Substitutions in a minibinder against a Nudix hydrolase domain-containing protein from Bacilli

Target sequence: MSRTIPVELTNMIMIENSTTKEVLVEDRKNPSWPGVTFPGGHIETNETIVASVIREAYEETGLTVINPTLVGIKEWPIQDGARYIVMLFKATNYQGEIHSGREGEIFWTTRDALKNMQTPETFMEMLPVFDTLEISELALSASIEGRRQTTWL

Starting binder sequence: EYTEYEKRKKGDKEVEVNLPRTKSGRLLFWLKVKLGKDEFYNWALLDKDATEEEIEKVYEKARKEVKEFFKKHGVDDDDLFRRR

Predicted structure:
């Protein structure tokens, strides 16, 4: 029997201006997952996890992040015993100028403003993972009738 | 472990409260409020030895926030936030 399980492996990064405490968000124009979110994407076969975060941040925002820190994960079961895992990163050091891409507008905002924006399901539940060392995981249960329970670990 | 979880709904209004413990035993207070597509979220972290009085203070603050959110949108909270 194999000791492996299938995983869909992705990243997401909170980029924070250390002076203003604003965070960089993307308002996606045309996805099945609409709303304001943080930059991120899939981890490619031949790159390290940190390299994938730096690449995705640059591709989506124009910023070259420096020394992003893994702050936790978000994860849930998917079909056939597989898991979906989002590697959650934070960075306060970066270079370059922001540029909106074809996927959506990139802008700085505050956490207070985020509380009143449209965001994808379970996006806001990740904020404690980004903002306290006391929490390193957001776990979602298996879907039952289209619903998932959240657990902070 | 969770110490308390409640979700109350009436029409397009919803209020959800979770009070799980972190790995170090601290209490995470989580509040999610919905009115149709409009949402409001807040959370707070309390000490592991937080007293019942300190927890009640967090609930009282949350009750005011829920009332304010609904009032901002011109509607009544329908007493959807109650500690049981």
């Amino acid at each position: 029997m194999s000791r492996t399980i299938p995983v869909e492996l992705t990243n997401m990064i909170m980029i924070e201006n250390s002076t203003t405490k604003e965070v960089l968000v993307e308002d996606r124009k045309n996805p099945s997952w609409p709303g304001v979110t943080f930059p991120g994407g899939h981890i490619e076969t031949n790159e390290t996890i940190v390299a994938s975060v730096i690449r995705e941040a640059y591709e989506e925002t124009g910023l070259t992040v420096i020394n992003p820190t893994l702050v936790g994960i978000k994860e849930w079961p998917i079909q056939d015993g597989a898991r979906y895992i989002v590697m959650l990163f934070k960075a306060t050091n970066y270079q370059g100028e922001i540029h909106s891409g074809r996927e959506g507008e990139i802008f700085w905002t505050t956490r207070d403003a985020l509380k009143n924006m449209q965001t994808p399901e379970t996006f806001m539940e990740m904020l404690p993972v980004f903002d306290t060392l006391e929490i390193s995981e957001l776990a979602l249960s298996a879907s039952i009738e289209g619903r998932r329970q959240t657990t902070w670990l | 472990e969770y110490t308390e979880y409640e979700k109350r709904k009436k029409g397009d209004k919803e209020v959800e409260v979770n009070l799980p413990r972190t790995k170090s035993g601290r209490l995470l207070f989580w509040l999610k409020v919905k009115l149709g597509k409009d949402e409001f979220y807040n959370w707070a972290l309390l000490d592991k030895d937080a007293t019942e009085e300190e927890i009640e203070k967090v609930y009282e603050k949350a009750r005011k926030e829920v009332k304010e959110f609904f009032k901002k949108h011109g509607v009544d909270d329908d007493d959807l936030f109650r500690r049981r």

All structures and binding outcomes described here were computational predictions, and none was measured.

1. The first design carried W30F. In the starting binder, Trp30 sat on the third strand and lay against the target's Met124, Glu125, Pro128 and Trp152. The predicted effect was neutral, so the starting binder remained the parent, the best design so far and the base for the next substitution. Phe30 touched the same target residues, which suggested that a smaller aromatic ring could cover this largely nonpolar patch. Elsewhere, the binder's Tyr41 gained a backbone-to-backbone hydrogen bond with target Lys115, while its Tyr2 lost one to the backbone of target Thr150.

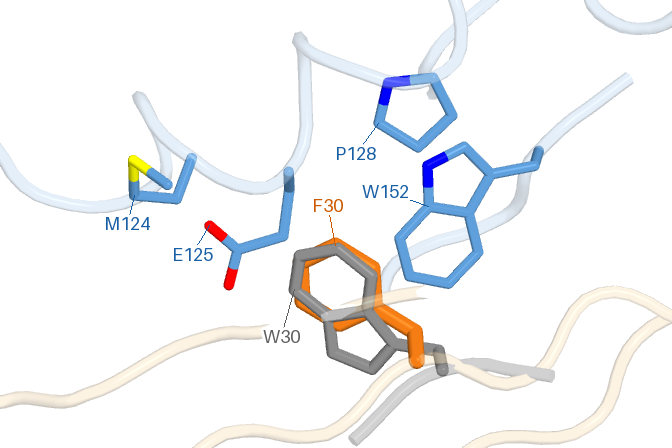
W30F is shown with target Met124, Glu125, Pro128 and Trp152, with the old side chain in gray, the new one in orange and the target's residues in blue. In every panel, a dashed line is a polar contact in that particular model; only those that persist from model to model count as bonds in the text.

2. Next came K23R+E39A. The binder's Lys23, in a loop, had hydrogen bonded to target Ser136, and its Glu39, on the fourth strand, had been near the like charge of target Glu121. This design ranked far lower and was dropped. It could not be placed reliably on the target, so there were no new contacts to interpret. Keeping a positive charge and removing a repulsion would both seem harmless, and the old contacts did not explain the result.

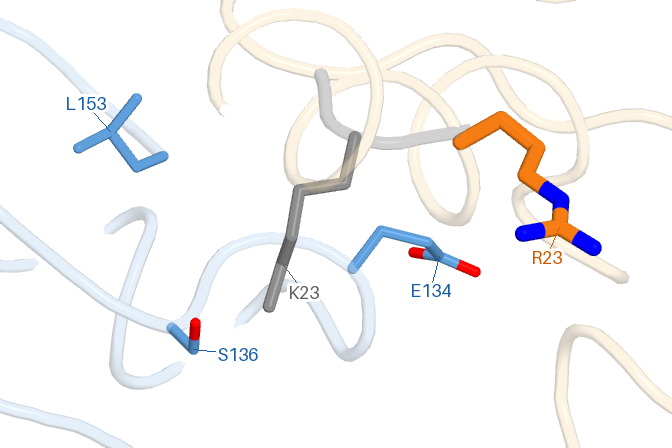
K23R is shown with target Glu134, Ser136 and Leu153.

3. T22Y+K34D changed the second and third strands. The binder's Thr22 had hydrogen bonded to target Glu134 and rested against both it and Ile135, whereas Lys34 had only grazed target Glu121. Computed binding went down sharply, and the parent stayed. No dependable model of the complex emerged. Tyrosine may have been too bulky for the threonine's place, or aspartate may have been repelled by Glu121, but the two could not be separated.

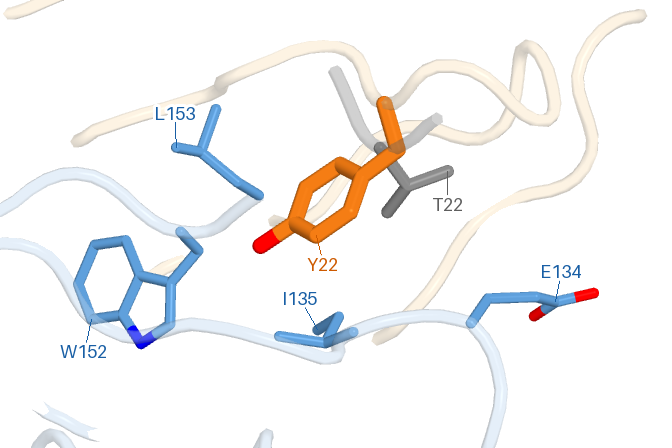
T22Y is shown with target Glu134, Ile135, Trp152 and Leu153.

4. In L28I+W43T, two hydrophobic binder residues were replaced. Leu28, on the third strand, had touched the target's Ile135 and Trp152, and Trp43, on the fourth, had covered its Pro128, Asp131 and Thr132. The predicted effect was strongly negative, and neither substitution was kept. The binder's position on the target became uncertain. Threonine offers far less surface than tryptophan, and isoleucine branches closer to the backbone than leucine, so either could have spoiled the fit.

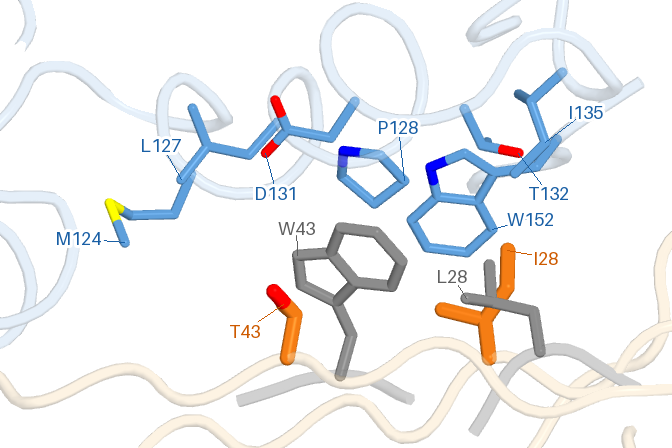
L28I+W43T is shown with target Met124, Leu127, Pro128, Asp131, Thr132, Ile135 and Trp152.

5. L28E+K32R altered the third strand at two places. Binder Leu28 had lain against target Ile135 and Trp152, and binder Lys32 had formed a salt bridge with target Glu125. The design was expected to be a much weaker binder and was set aside. Again the prediction settled on no trustworthy arrangement. Burying a carboxylate among nonpolar side chains is costly, which made Glu28 the likelier cause, although Arg32 was not tested alone.

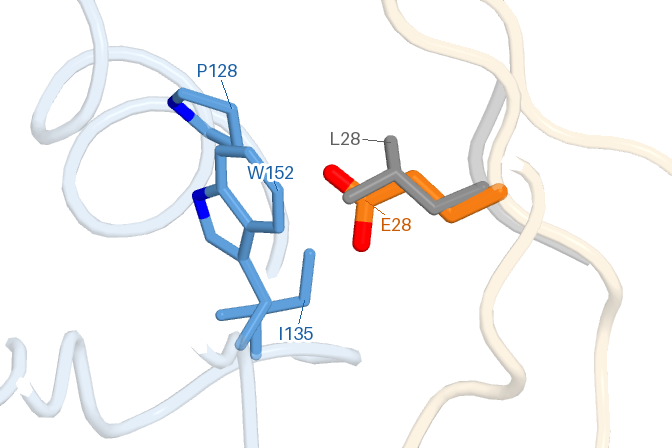
L28E is shown with target Pro128, Ile135 and Trp152, with the variant laid onto the earlier design's pose.

6. With Y2W, the change fell on the first strand, where binder Tyr2 had hydrogen bonded to the backbone of target Thr150. The design ranked level with the parent and did not replace it. Trp2 made no consistent contact with the target, so the tyrosine's hydrogen bond apparently contributed little.

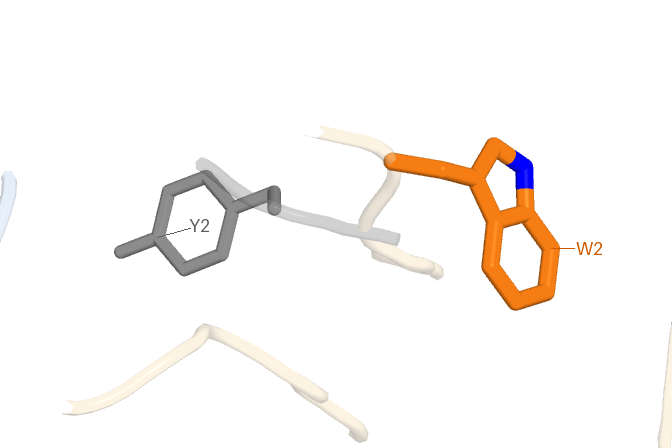
Y2W is shown with the old binder laid onto the new pose and no target residue close enough to be drawn.

7. N18Q lengthened a side chain on the second strand, where binder Asn18 had rested against target Trp152. Computed binding went up, and this design became the parent. Gln18 kept the contact with Trp152 and added a hydrogen bond to target Thr150. The extra methylene group probably let the amide reach a partner too distant for asparagine. A salt bridge also appeared between binder Glu14 and target Arg147 and may have contributed.

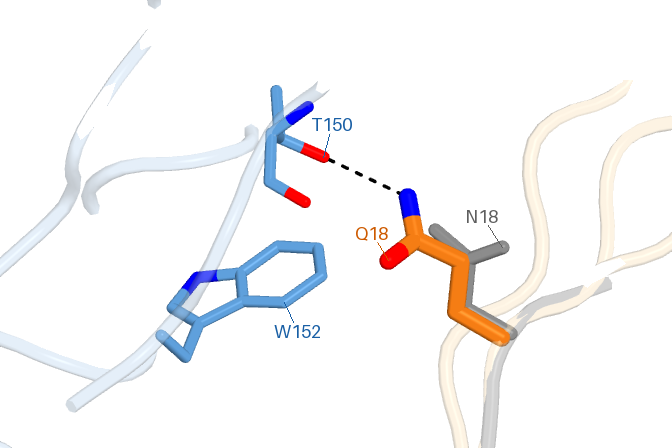
N18Q is shown with target Thr150 and Trp152.

8. The next design combined P20Q+Y41S. In the parent, binder Pro20, on the second strand, had touched target Trp152, and binder Tyr41, on the fourth, had touched target Met124. The predicted effect was strongly positive, and both substitutions were carried forward. Gln20 still lay against Trp152 and now hydrogen bonded to the target backbone at Thr150 and Trp152. Ser41 made a backbone-to-backbone hydrogen bond with target Lys115. Glutamine can donate hydrogen bonds where proline cannot, and the small serine may have let the two backbones approach, though Tyr41 had made that same bond in design 1. The gain belonged to the pair, and it came despite the binder's Leu28 losing contact with target Ile135 and its Trp30 with target Pro128.

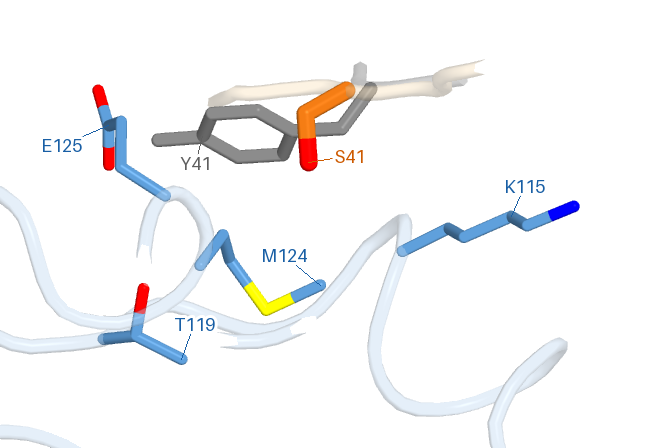
Y41S is shown with target Lys115, Thr119, Met124 and Glu125.

9. W30F+F40Y exchanged two aromatic residues. Binder Trp30 had by now been touching the target's Met124, Glu125 and Trp152, while binder Phe40, on the fourth strand, had leaned on target Lys115. This design ranked higher and became the new parent. Phe30 kept the tryptophan's partners and recovered Pro128, and Tyr40 reached target Asn116 as well as Lys115. In addition, binder Arg26 formed a salt bridge with target Glu134, and binder Lys23 hydrogen bonded to the backbone of target Leu153. W30F had been neutral in design 1, which hinted that tyrosine suited its polar neighbors, but the parent had changed since then and either substitution could have helped.

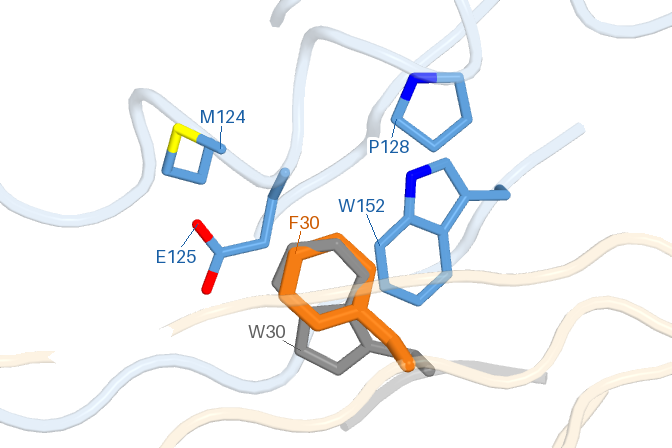
W30F is shown with target Met124, Glu125, Pro128 and Trp152.

10. K23L returned to the loop. Binder Lys23 had hydrogen bonded to target Ser136 and to the backbone of Glu134 and Leu153, and had also lain along Leu153. Computed binding hardly moved, and design 9 remained the parent. Leu23 kept only the nonpolar contact with Leu153. The lysine's hydrogen bonds probably brought little net benefit, as often happens when water can supply similar partners.

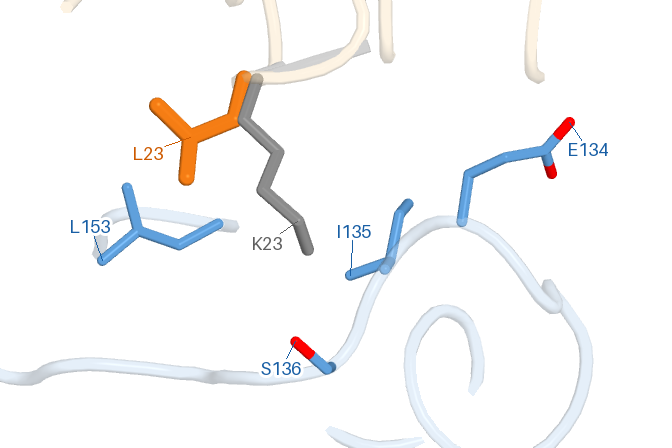
K23L is shown with target Glu134, Ile135, Ser136 and Leu153.

11. K23R+K72Y paired a substitution in that loop with one in the binder's helix. Lys23 had held the hydrogen bonds just described, and Lys72 had hydrogen bonded to target Asn116. The predicted effect was negligible, so the parent was retained. Arg23 touched only target Leu153, and Tyr72 found no lasting partner. The hydrogen bonds of both lysines thus seemed dispensable. Arginine was tolerated at position 23 here, which cast some suspicion on E39A in design 2, although that design had a different parent.

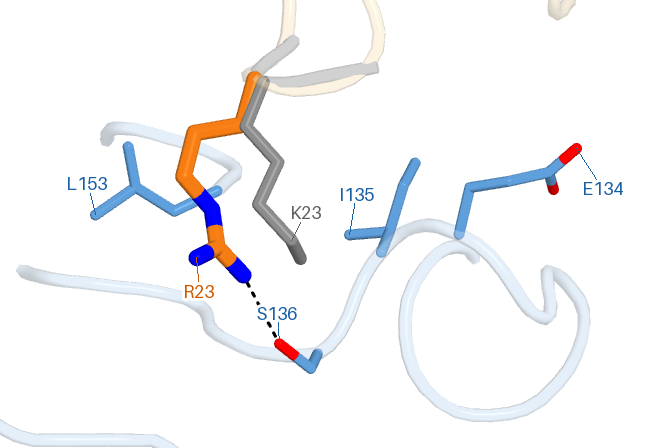
K23R is shown with target Glu134, Ile135, Ser136 and Leu153.

12. In K7Y+Q20P, the first and second strands were changed. Binder Lys7 had been near the like charge of target Arg147, and binder Gln20 had touched target Trp152 while hydrogen bonding to the backbone there and at Thr150. The result was expected to be a weaker binder and was discarded. Tyr7 settled against Arg147, and the binder's Tyr5 and Glu16 gained polar contacts with that arginine. Pro20 still touched Trp152 but made neither hydrogen bond, and binder Tyr2 lost its contacts with target Gln149 and Thr150. Together with design 8, this pointed to the value of Gln20, though neither design changed that position alone.

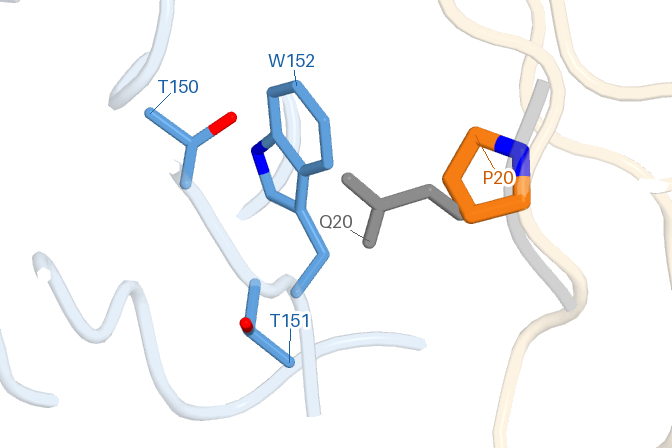
Q20P is shown with target Thr150, Thr151 and Trp152.

13. Y2I replaced binder Tyr2, which in this parent had touched target Gln149 and hydrogen bonded to the backbone of Thr150. The ranking was essentially unchanged, and the substitution was not adopted. Ile2 kept the Gln149 contact without the hydrogen bond, while binder Gln18 gained a hydrogen bond to Gln149. As with tryptophan in design 6, the position seemed to depend little on its side chain.

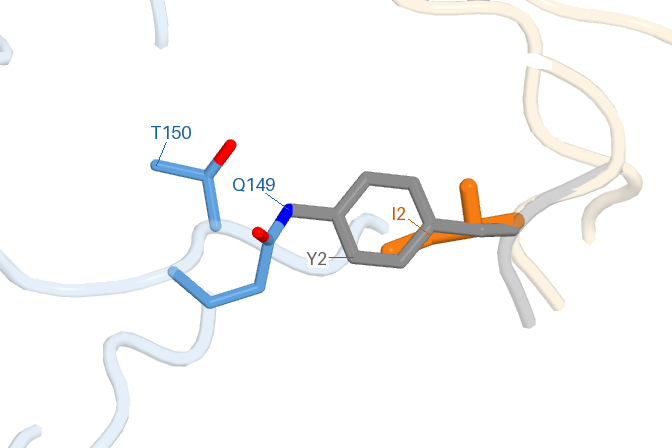
Y2I is shown with target Gln149 and Thr150.

14. K32N+N42D removed a positive charge from the third strand and added a negative one to the fourth. Binder Lys32 had formed salt bridges with target Glu121 and Glu125, and binder Asn42 had touched and hydrogen bonded to target Lys115. Computed binding held steady, and the parent stayed in place. Asn32 hydrogen bonded to Glu125, and Asp42 formed a salt bridge with Lys115. A gain at one site may have offset a loss at the other, or neither may have mattered much.

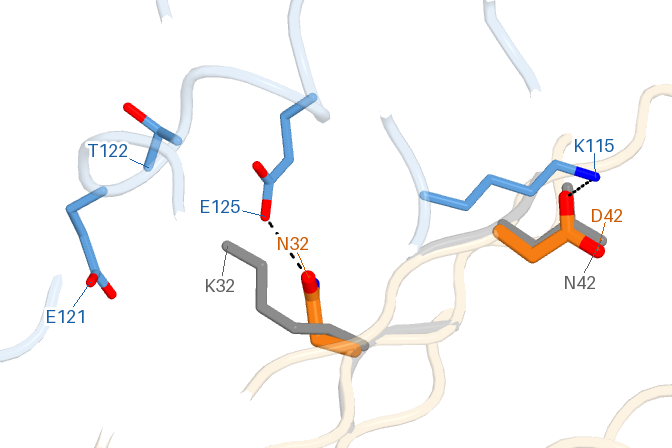
K32N+N42D is shown with target Lys115, Glu121, Thr122 and Glu125.

15. L28Y put an aromatic ring in place of binder Leu28, which had been resting against the target's Pro128 and Trp152. The design ranked far below the parent and was rejected. Tyr28 touched both residues and Ile135 too, but the neighboring binder Phe30 lost Pro128, and binder Lys32 lost its salt bridge with target Glu121. The larger side chain may have pushed the strand out of its best fit. Along with the isoleucine and glutamate designs, this suggested a site sensitive to size, shape and polarity.

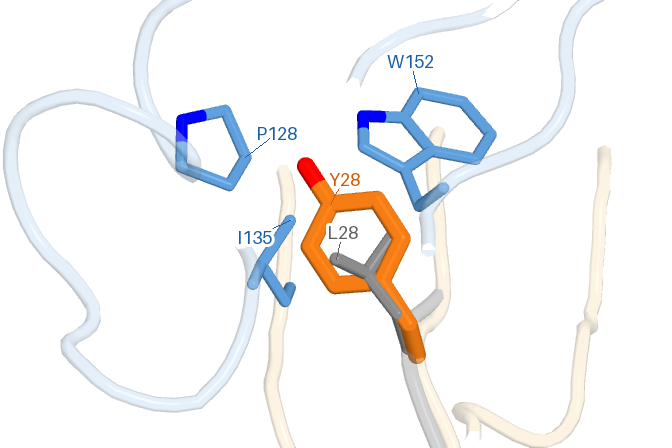
L28Y is shown with target Pro128, Ile135 and Trp152.

16. E39R reversed the charge of binder Glu39, which in this parent had touched target Gln118 and hydrogen bonded to the backbone of Thr119. The predicted effect was neutral, and the glutamate was kept. Arg39 only brushed the target's Lys115, Asn116 and Met117. Neither the negative charge nor its hydrogen bond appeared essential, so the outcome of design 2 remained unexplained.

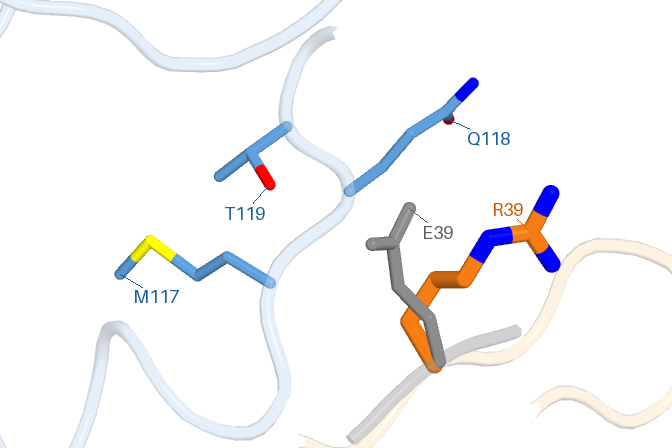
E39R is shown with target Met117, Gln118 and Thr119.

The best design overall was design 9, which carried N18Q+P20Q+W30F+F40Y+Y41S. It ranked far higher than the starting binder, and its interface was predicted with confidence.

Final binder sequence: EYTEYEKRKKGDKEVEVQLQRTKSGRLLFFLKVKLGKDEYSNWALLDKDATEEEIEKVYEKARKEVKEFFKKHGVDDDDLFRRR

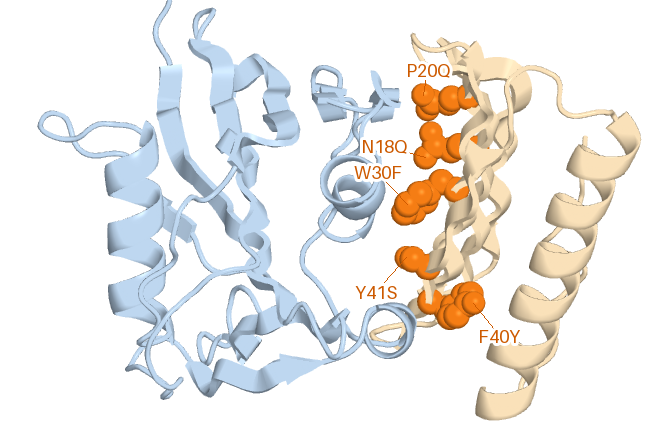
The whole final complex is shown with the target in pale blue, the binder in pale orange and the side chains that differ from the start as orange spheres.

For this target, the predictions favored a hydrophobic center on the binder's sheet, covering target Met124, Pro128 and Trp152. That meant leucine at binder position 28 and an aromatic ring at 30, with Trp43 alongside on target Leu127, Pro128 and Asp131. On one flank, they favored glutamines at binder positions 18 and 20, which could lie against target Trp152 and hydrogen bond to Thr150 and the nearby backbone. On the other, they favored Tyr40 and a small Ser41 beside target Lys115, although each had arrived with a second substitution.

Binder positions 2, 23, 32, 39, 42 and 72 each accepted at least one replacement with little predicted change, despite their polar contacts. The clearest thing to avoid was tyrosine at 28. Isoleucine or glutamate there, proline at 20, tyrosine at 22, aspartate at 34, alanine at 39 and threonine at 43 also deserved caution, on the weaker evidence of paired substitutions.